# Reading a minibinder interface on a bacterial Pleckstrin homology domain-containing protein

Our target is a bacterial Pleckstrin homology domain-containing protein, and the surface our binder covers centers on one helix, flanked by loops and strands. Charged side chains cluster toward one end of that helix, while greasier ones lie further along. The binder, a helical protein of 65 residues, meets this surface mainly with its first and third helices.

Target sequence: MFTIPVGDLINSYDGDSKIFSFDGEVFDGFYEDLKFLKPLLFTIKLIVIEDGIHGIFTNFSTEVSYENKKTGISIPEFERIWKTQIDPLDGDDINLVNTKNMTIDLKNVIREEIIMAFHSQNL

Starting binder: MSFMESVREEFRRLRAELRAELAPLAEDEGQLEELLAAKRRTPAVRKQQRQIVREAYREDARRRQ

Here is the predicted structure of the unmutated complex.
Amino acid sequence: MFTIPVGDLINSYDGDSKIFSFDGEVFDGFYEDLKFLKPLLFTIKLIVIEDGIHGIFTNFSTEVSYENKKTGISIPEFERIWKTQIDPLDGDDINLVNTKNMTIDLKNVIREEIIMAFHSQNL
Amino acid sequence: MSFMESVREEFRRLRAELRAELAPLAEDEGQLEELLAAKRRTPAVRKQQRQIVREAYREDARRRQ
Repeated sequence: MFTIPVGDLINSYDGDSKIFSFDGEVFDGFYEDLKFLKPLLFTIKLIVIEDGIHGIFTNFSTEVSYENKKTGISIPEFERIWKTQIDPLDGDDINLVNTKNMTIDLKNVIREEIIMAFHSQNL
Repeated sequence: MSFMESVREEFRRLRAELRAELAPLAEDEGQLEELLAAKRRTPAVRKQQRQIVREAYREDARRRQ
């Protein structure tokens, strides 16, 4: 459910990678005002870096409805980083690996990208 | 102001700032829109957009408490 175990990967070598596909899973992040009309599709490549995981999303697509306006969302590529420790130099633009269970949670990133895409298309 | 309205207003402000920055570089409106679209895809502008959304979430969470 949009959570990826990364324990084996993060203990691997820098530059090692793994690919995960989400091909029609229902996104269960709920906003009362915005609804998903289609299942969410994307591929993510996770790459080990010195202090975390670099994620590259590809072919991210769905359709949403907000205020009775339907918006198709299609993002060919975007990337995010999950770090194992807070770094003050990054400010609050980073995501964190859950080191309690060695997972990353994609839900907040997915929410952000949908809101960014929705508003960019409807200004 | 709601979460989505807050984000919309900040995105409008950001668009206006970028447009003013790019206007001297464009020969006409069509070229300006192309430059603006390209600029919005850059990592720097995408970071600004993410920060807008994250701040709107924090403000919304505070209002709900």

All structures here are computed rather than measured, so read every effect on binding as a prediction. Each variant is built on, and compared with, the best design so far, which we call the parent sequence.

## 1. Tyrosine at position 50

What happens when R50Y puts an aromatic ring on the binder's third helix?

Result: The change is predicted to destabilize the complex greatly. Arg50 forms a salt bridge with the target's Asp93, despite lying near its positive Arg80. Tyrosine hydrogen-bonds to the target's Arg80 and Glu113 but cannot replace that bridge, and binder Arg58 also loses its pairing with target Asp92. Charge pairing with this acidic loop probably matters more than the new hydrogen bonds. Arg50 stays.

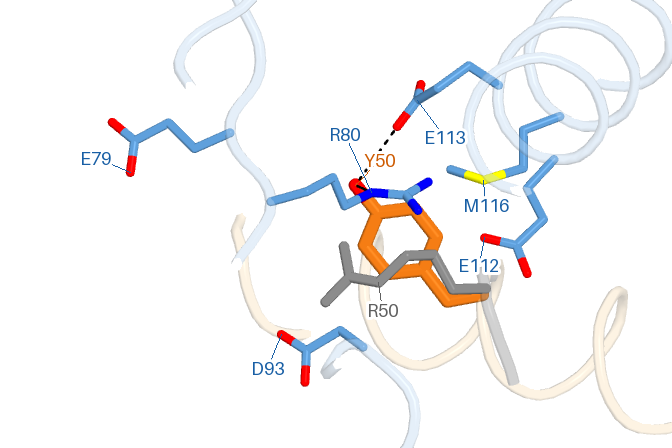
R50Y beside target Arg80, Asp93, Glu113 and Met116, with the old side chain gray, the new one orange and target residues blue. The close-ups each come from a single predicted structure, whose polar contacts are dashed; the text goes by what most predictions agree on, which may be fewer bonds.

## 2. Methionine at position 57

How does Y57M, further along the same helix, fare?

Result: Predicted binding is essentially unchanged. Tyr57 rests against the target's Tyr31, whereas the flexible methionine lies along its Asn108, Arg111 and Glu112. One contact surface seems to be traded for another of similar worth, and the parent sequence is retained.

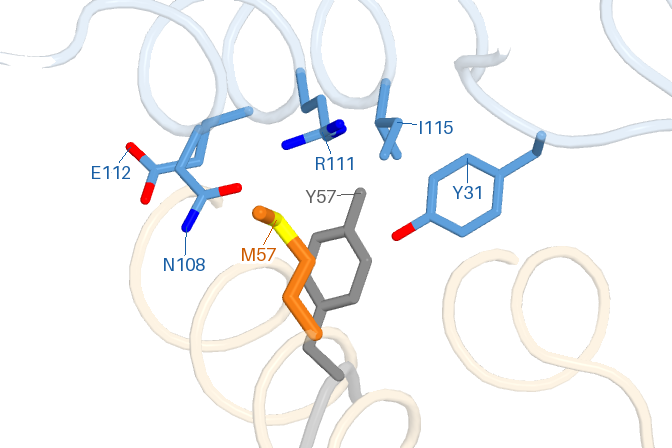
Y57M with target Tyr31, Asn108, Arg111 and Glu112.

## 3. Methionine at position 46

What do you expect from R46M, also in the third helix?

Result: This variant is predicted to bind far more weakly. Arg46 pairs with the target's Glu113 and leans on its Met116. Methionine is long but uncharged, so it forfeits the salt bridge, and it only grazes Met116. Removing a positive charge near target Arg80 apparently does not compensate. We keep Arg46.

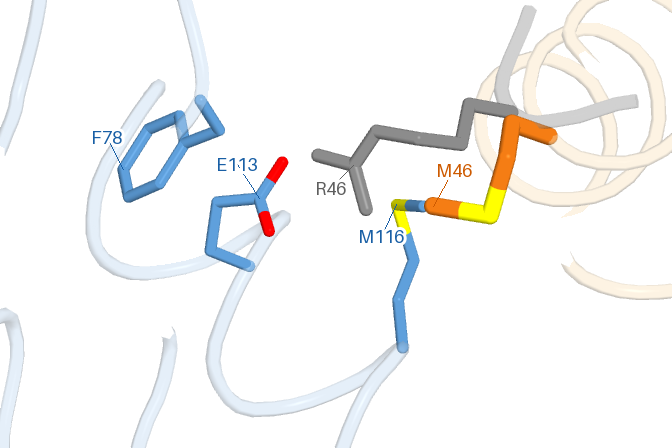
R46M with target Phe78, Glu113 and Met116.

## 4. Phenylalanine at position 54

What does R54F do in the middle of that helix?

Result: It is predicted to impair binding severely. Arg54 anchors a polar network on the target: a salt bridge to Glu112, and hydrogen bonds to Asn95 and the backbone of Asp92 and Ile94. Phenylalanine has no side-chain donors and merely touches Asp92, which likely explains why it suits this site so poorly. The change is discarded.

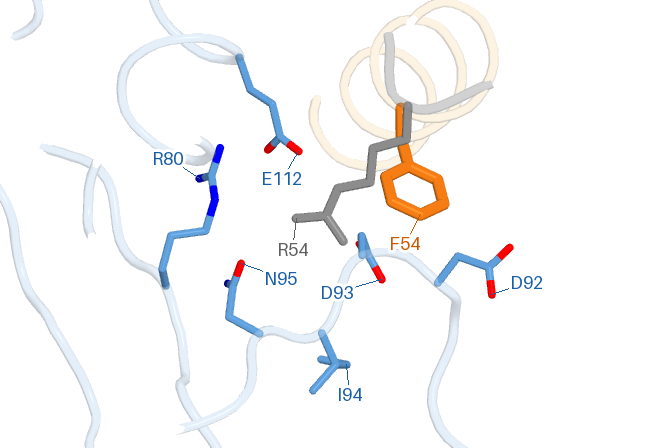
R54F among target Arg80, Asp92, Asp93, Ile94, Asn95 and Glu112.

## 5. Leucine at 4, arginine at 21

How do M4L and E21R, both in the first helix, behave together?

Result: The pair is predicted to destabilize the complex substantially. Met4 touches the target's Tyr66 and Phe118. Leu4 keeps Tyr66, leaves Phe118, reaches Glu32, Leu34 and Ile115, and hydrogen-bonds through its backbone to Glu32. Binder position 21 has no lasting target contact before or after. These contacts do not explain the outcome, and we cannot tell which change is responsible. Neither is kept.

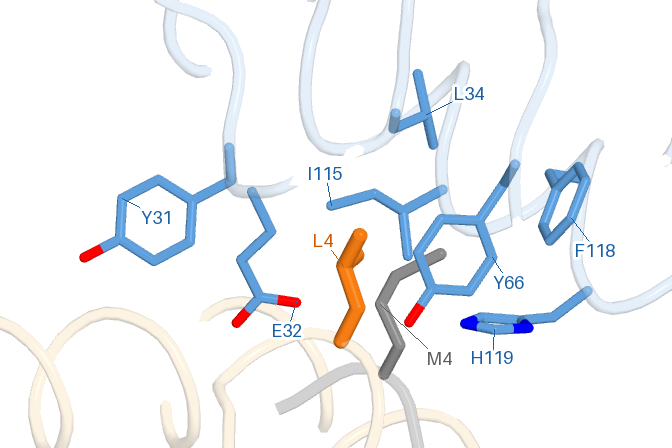
M4L with target Glu32, Leu34, Tyr66, Ile115 and Phe118.

## 6. Methionine at position 49

What follows when Q49M makes the third helix more hydrophobic?

Result: The variant is predicted to bind more weakly. Like glutamine, methionine contacts the target's Met116, and it also reaches Leu123, whose backbone gains hydrogen bonds from binder Arg15 and Arg40. The added contacts offer no explanation for the decline, though this spot may prefer a polar amide. Gln49 remains.

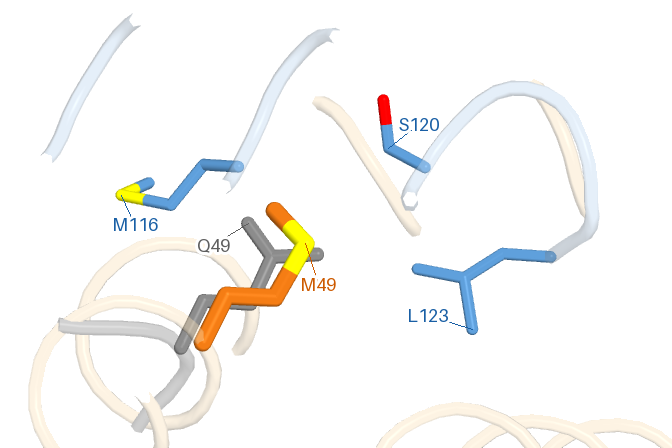
Q49M with target Met116, Ser120 and Leu123.

## 7. Tryptophan at position 11

How does the larger ring of F11W fare in the first helix?

Result: A large destabilization of the complex is predicted. Phe11 sits against the target's Met116, His119 and Leu123. Tryptophan keeps these neighbors and adds Ser120, while binder Arg50 slips from target Arg80. The bulkier ring may disturb how the helices seat, although the contacts do not establish that. Phe11 stays.

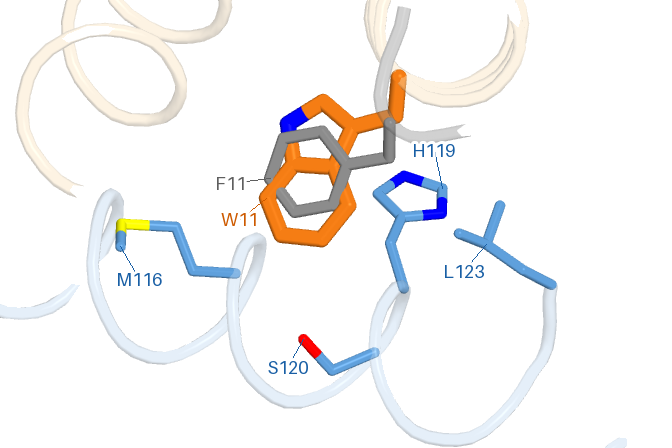
F11W with target Met116, His119, Ser120 and Leu123.

## 8. Histidine at position 11

And what about a smaller ring, with F11H?

Result: This change is predicted to impair binding greatly. Histidine touches the same target residues as phenylalanine, so the contacts alone cannot account for it. A polar ring is plausibly a poorer partner for the target's greasy Met116 and Leu123. Taken with tryptophan, this suggests that both size and hydrophobicity count, and we keep phenylalanine.

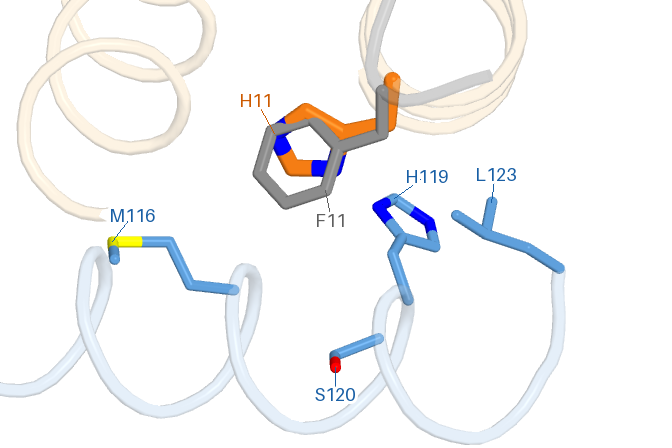
F11H with target Met116, His119, Ser120 and Leu123.

## 9. Threonine at 46, aspartate at 58

What happens when R46T and R58D alter the third helix together?

Result: The variant is predicted to bind much more weakly. Short Thr46 loses the salt bridge to target Glu113 and scarcely reaches Met116. Asp58 loses the bridge to target Asp92, whose negative charge it now shares. Binder Tyr57 gains a hydrogen bond to target Arg111, seemingly little compensation. Either lost bridge could contribute, and both changes are dropped.

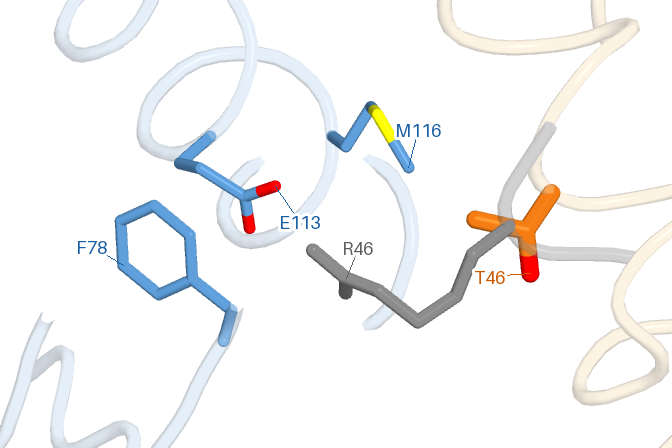
R46T with target Phe78, Glu113 and Met116.

## 10. Glycine at position 50

What if R50G removes a side chain altogether?

Result: It is predicted to destabilize the complex. Glycine cannot pair with target Asp93 and only brushes Glu112 and Met116; it also tends to loosen helices. Binder Arg54 gains a salt bridge to target Asp92 but loses its hydrogen bond to Asn95. Both replacements at position 50 sacrifice the Asp93 bridge, a likely shared cause. Arg50 is retained.

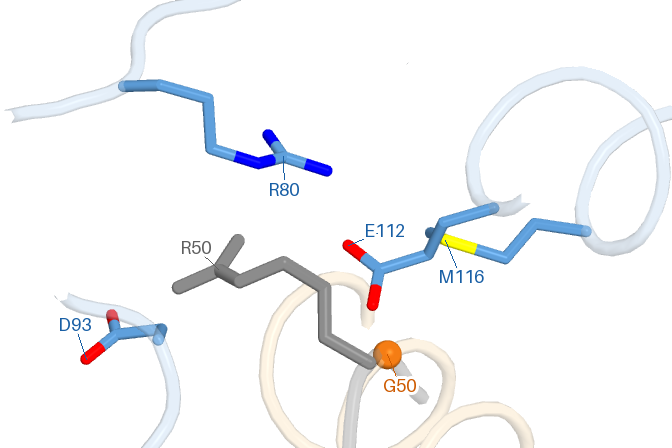
R50G with target Arg80, Asp93, Glu112 and Met116.

## 11. Isoleucine at 7, methionine at 49

How does V7I, in the first helix, combine with Q49M?

Result: Together they are predicted to impair binding heavily. Ile7 contacts the target's Ile115 and His119 just as valine does, and Met49 again adds Leu123, while binder Arg8 loses touch with target His119. Because Q49M alone costs less, the extra bulk at position 7 may add strain in this pairing. The parent sequence stands.

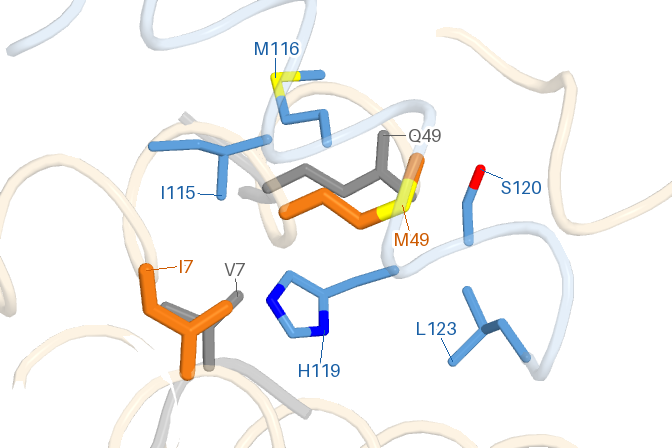
Q49M and V7I with target Ile115, Met116, His119, Ser120 and Leu123.

## 12. Arginine at 47, tyrosine at 53

What do K47R and V53Y do to the third helix's fit?

Result: This pair is predicted to bind more weakly. Arg47 turns lysine's simple contact with target Asp93 into a salt bridge. Tyr53 keeps valine's neighbors on the target, Glu112 and Ile115, and adds Arg111 and Met116, while binder Gln49 loses Met116. Crowding by the ring is conceivable, but the two changes are not separated. Neither goes forward.

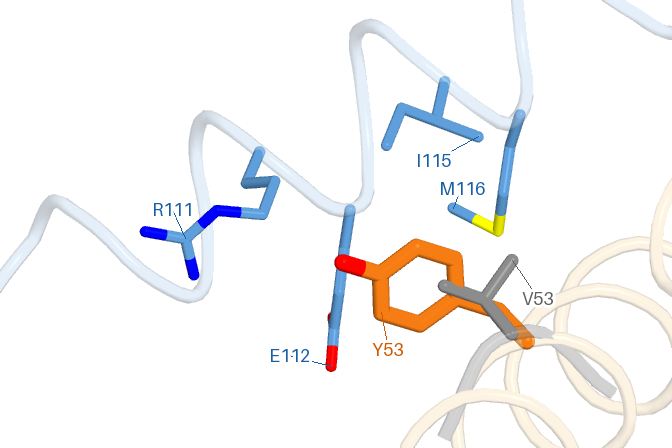
V53Y with target Arg111, Glu112, Ile115 and Met116.

## 13. Histidine at position 4

How does M4H fare near the start of the first helix?

Result: The change is predicted to stabilize the complex. Histidine keeps methionine's contact with target Tyr66, gives up Phe118, and gains Leu34 and His119, hydrogen-bonding to the latter. Binder Arg8 no longer touches that histidine. A ring that can both nestle and hydrogen-bond appears to suit this partly polar site; the earlier leucine has no such side-chain chemistry. M4H enters the parent sequence.

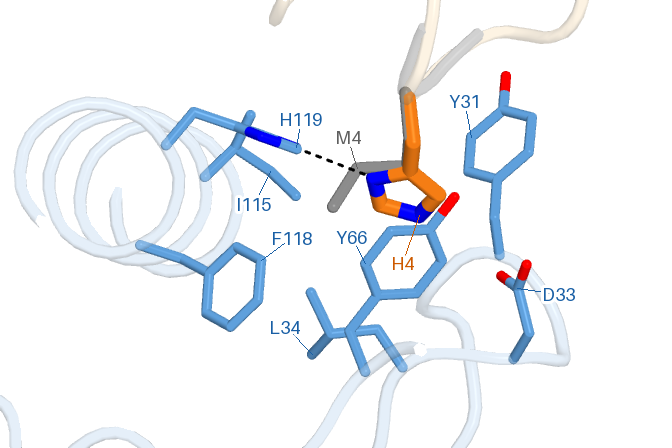
M4H with target Leu34, Tyr66, Phe118 and His119.

## 14. Arginine at 49, alanine at 58

What happens when Q49R and R58A move a positive charge along the third helix?

Result: The variant is predicted to destabilize the complex sharply. In this parent sequence, Gln49 touches target Met116 and hydrogen-bonds to Ser120. Arginine preserves both and adds a hydrogen bond to the Met116 backbone. Ala58, however, loses the salt bridge to target Asp92, and binder Asp60 loses its hydrogen bond to target Tyr31. The missing bridge is a reasonable suspect, though neither change is tested alone. Both are set aside.

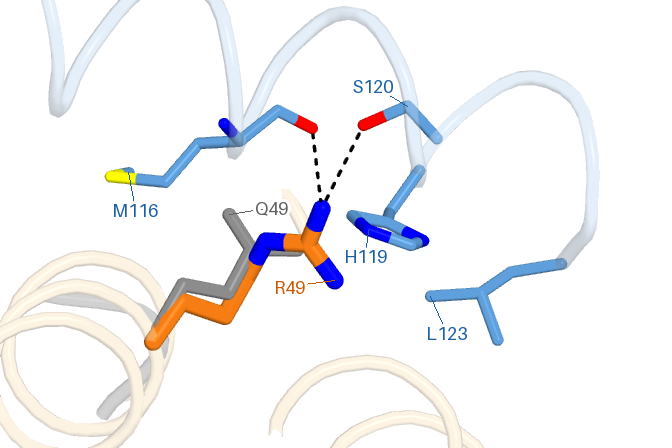
Q49R with target Met116, His119, Ser120 and Leu123.

## 15. Serine at position 7

What does the small polar side chain of V7S bring?

Result: It is predicted to impair binding. Valine's nonpolar contacts with target Ile115 and His119 give way to a hydrogen bond with His119. Meanwhile binder His4 loses its own bond to His119, and binder Phe3 leaves target Tyr31. Serine may be competing with His4 while filling the space less well. Val7 stays.

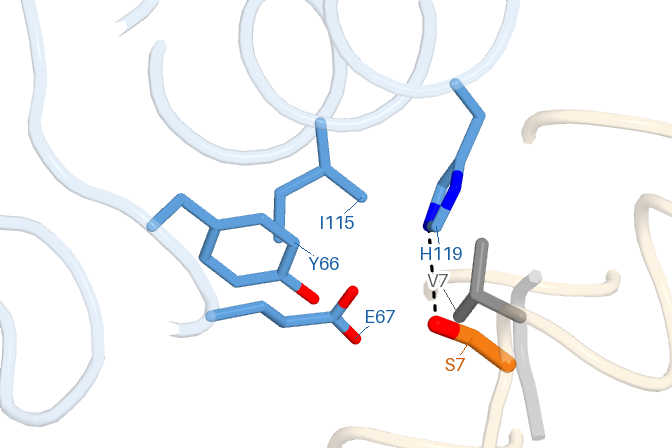
V7S with target Tyr66, Glu67, Ile115 and His119.

## 16. Tyrosine at position 3

What difference does the added hydroxyl of F3Y make?

Result: The variant is predicted to bind far more weakly. Phe3 lies against the target's Tyr31 and Ile115, whereas tyrosine only skims Asp33, Arg111 and Ile115. Binder His4 trades its hydrogen bond to target His119 for one to Tyr66, and binder Val7 leaves Ile115. The hydroxyl probably fits this nonpolar seat poorly and shifts the helix end. We keep Phe3.

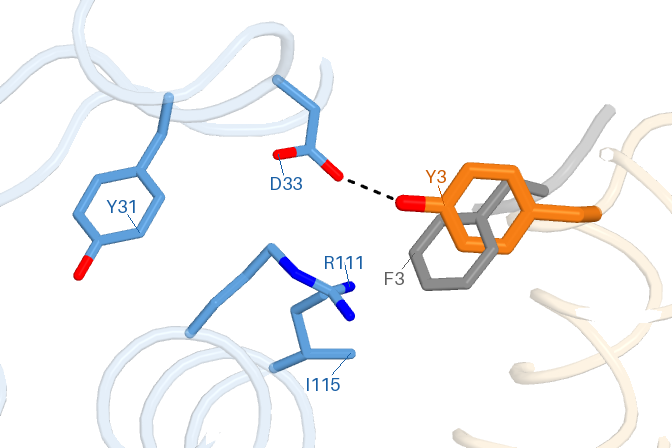
F3Y with target Tyr31, Asp33, Arg111 and Ile115.

## 17. Threonine at 2, methionine at 57

How does S2T, in the binder's opening loop, combine with Y57M?

Result: The pair is predicted to improve binding. Ser2 has no lasting target contact, but Thr2 touches and hydrogen-bonds to Glu32. Binder Phe3 and His4 gain hydrogen bonds to the same target loop, at Glu32 and the Phe30 backbone respectively. Met57 now retains target Tyr31 while reaching Asn108, Arg111 and Glu112. Some contacts lapse, including binder Val7 with target Ile115, but a firmer hold on the loop may outweigh them. Y57M alone is neutral in an earlier parent and S2T is never tried alone, so the credit stays shared. Both are carried forward.

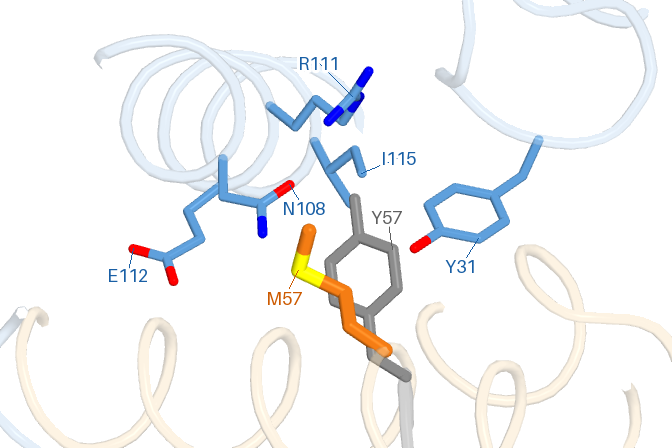
Y57M with target Tyr31, Asn108, Arg111, Glu112 and Ile115.

## What does this target want?

The best design carries S2T, M4H and Y57M. It is predicted to bind far more tightly than the starting design, with a confidently modeled interface.

Final binder: MTFHESVREEFRRLRAELRAELAPLAEDEGQLEELLAAKRRTPAVRKQQRQIVREAMREDARRRQ

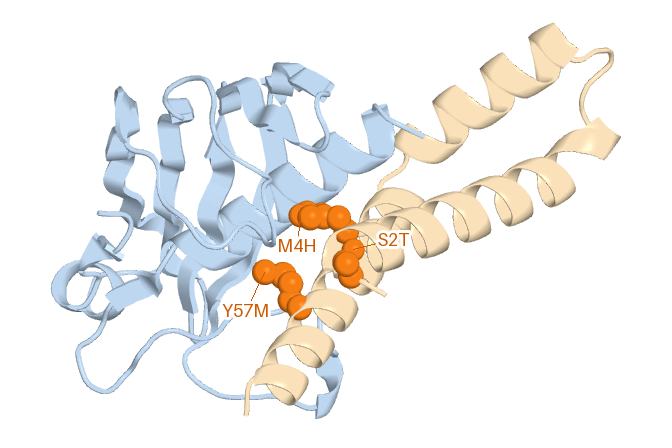
The whole final complex, with the target pale blue, the binder pale orange and the side chains that differ from the start as orange spheres.

On the acidic patch, the predictions favor arginines: binder Arg46 facing target Glu113, Arg50 facing Asp93, and Arg54 facing Glu112 and the neighboring loop, even with target Arg80 close by. Arg58 facing Asp92 also looks worth keeping, though it is only replaced in paired changes.

Along the target helix, they favor closely fitted nonpolar side chains on the binder: phenylalanine at 3 and 11, valine at 7 and, less certainly, valine at 53. Position 49 does best as glutamine. Near the target's Tyr31, Glu32 and His119, they favor histidine at binder position 4, with threonine at 2 and methionine at 57 supported as a pair.

The predictions argue against removing those arginines, and against making the fitted nonpolar residues bulkier or more polar. They also warn against judging a change by added contacts alone, since several variants gain contacts and are still predicted to bind more weakly.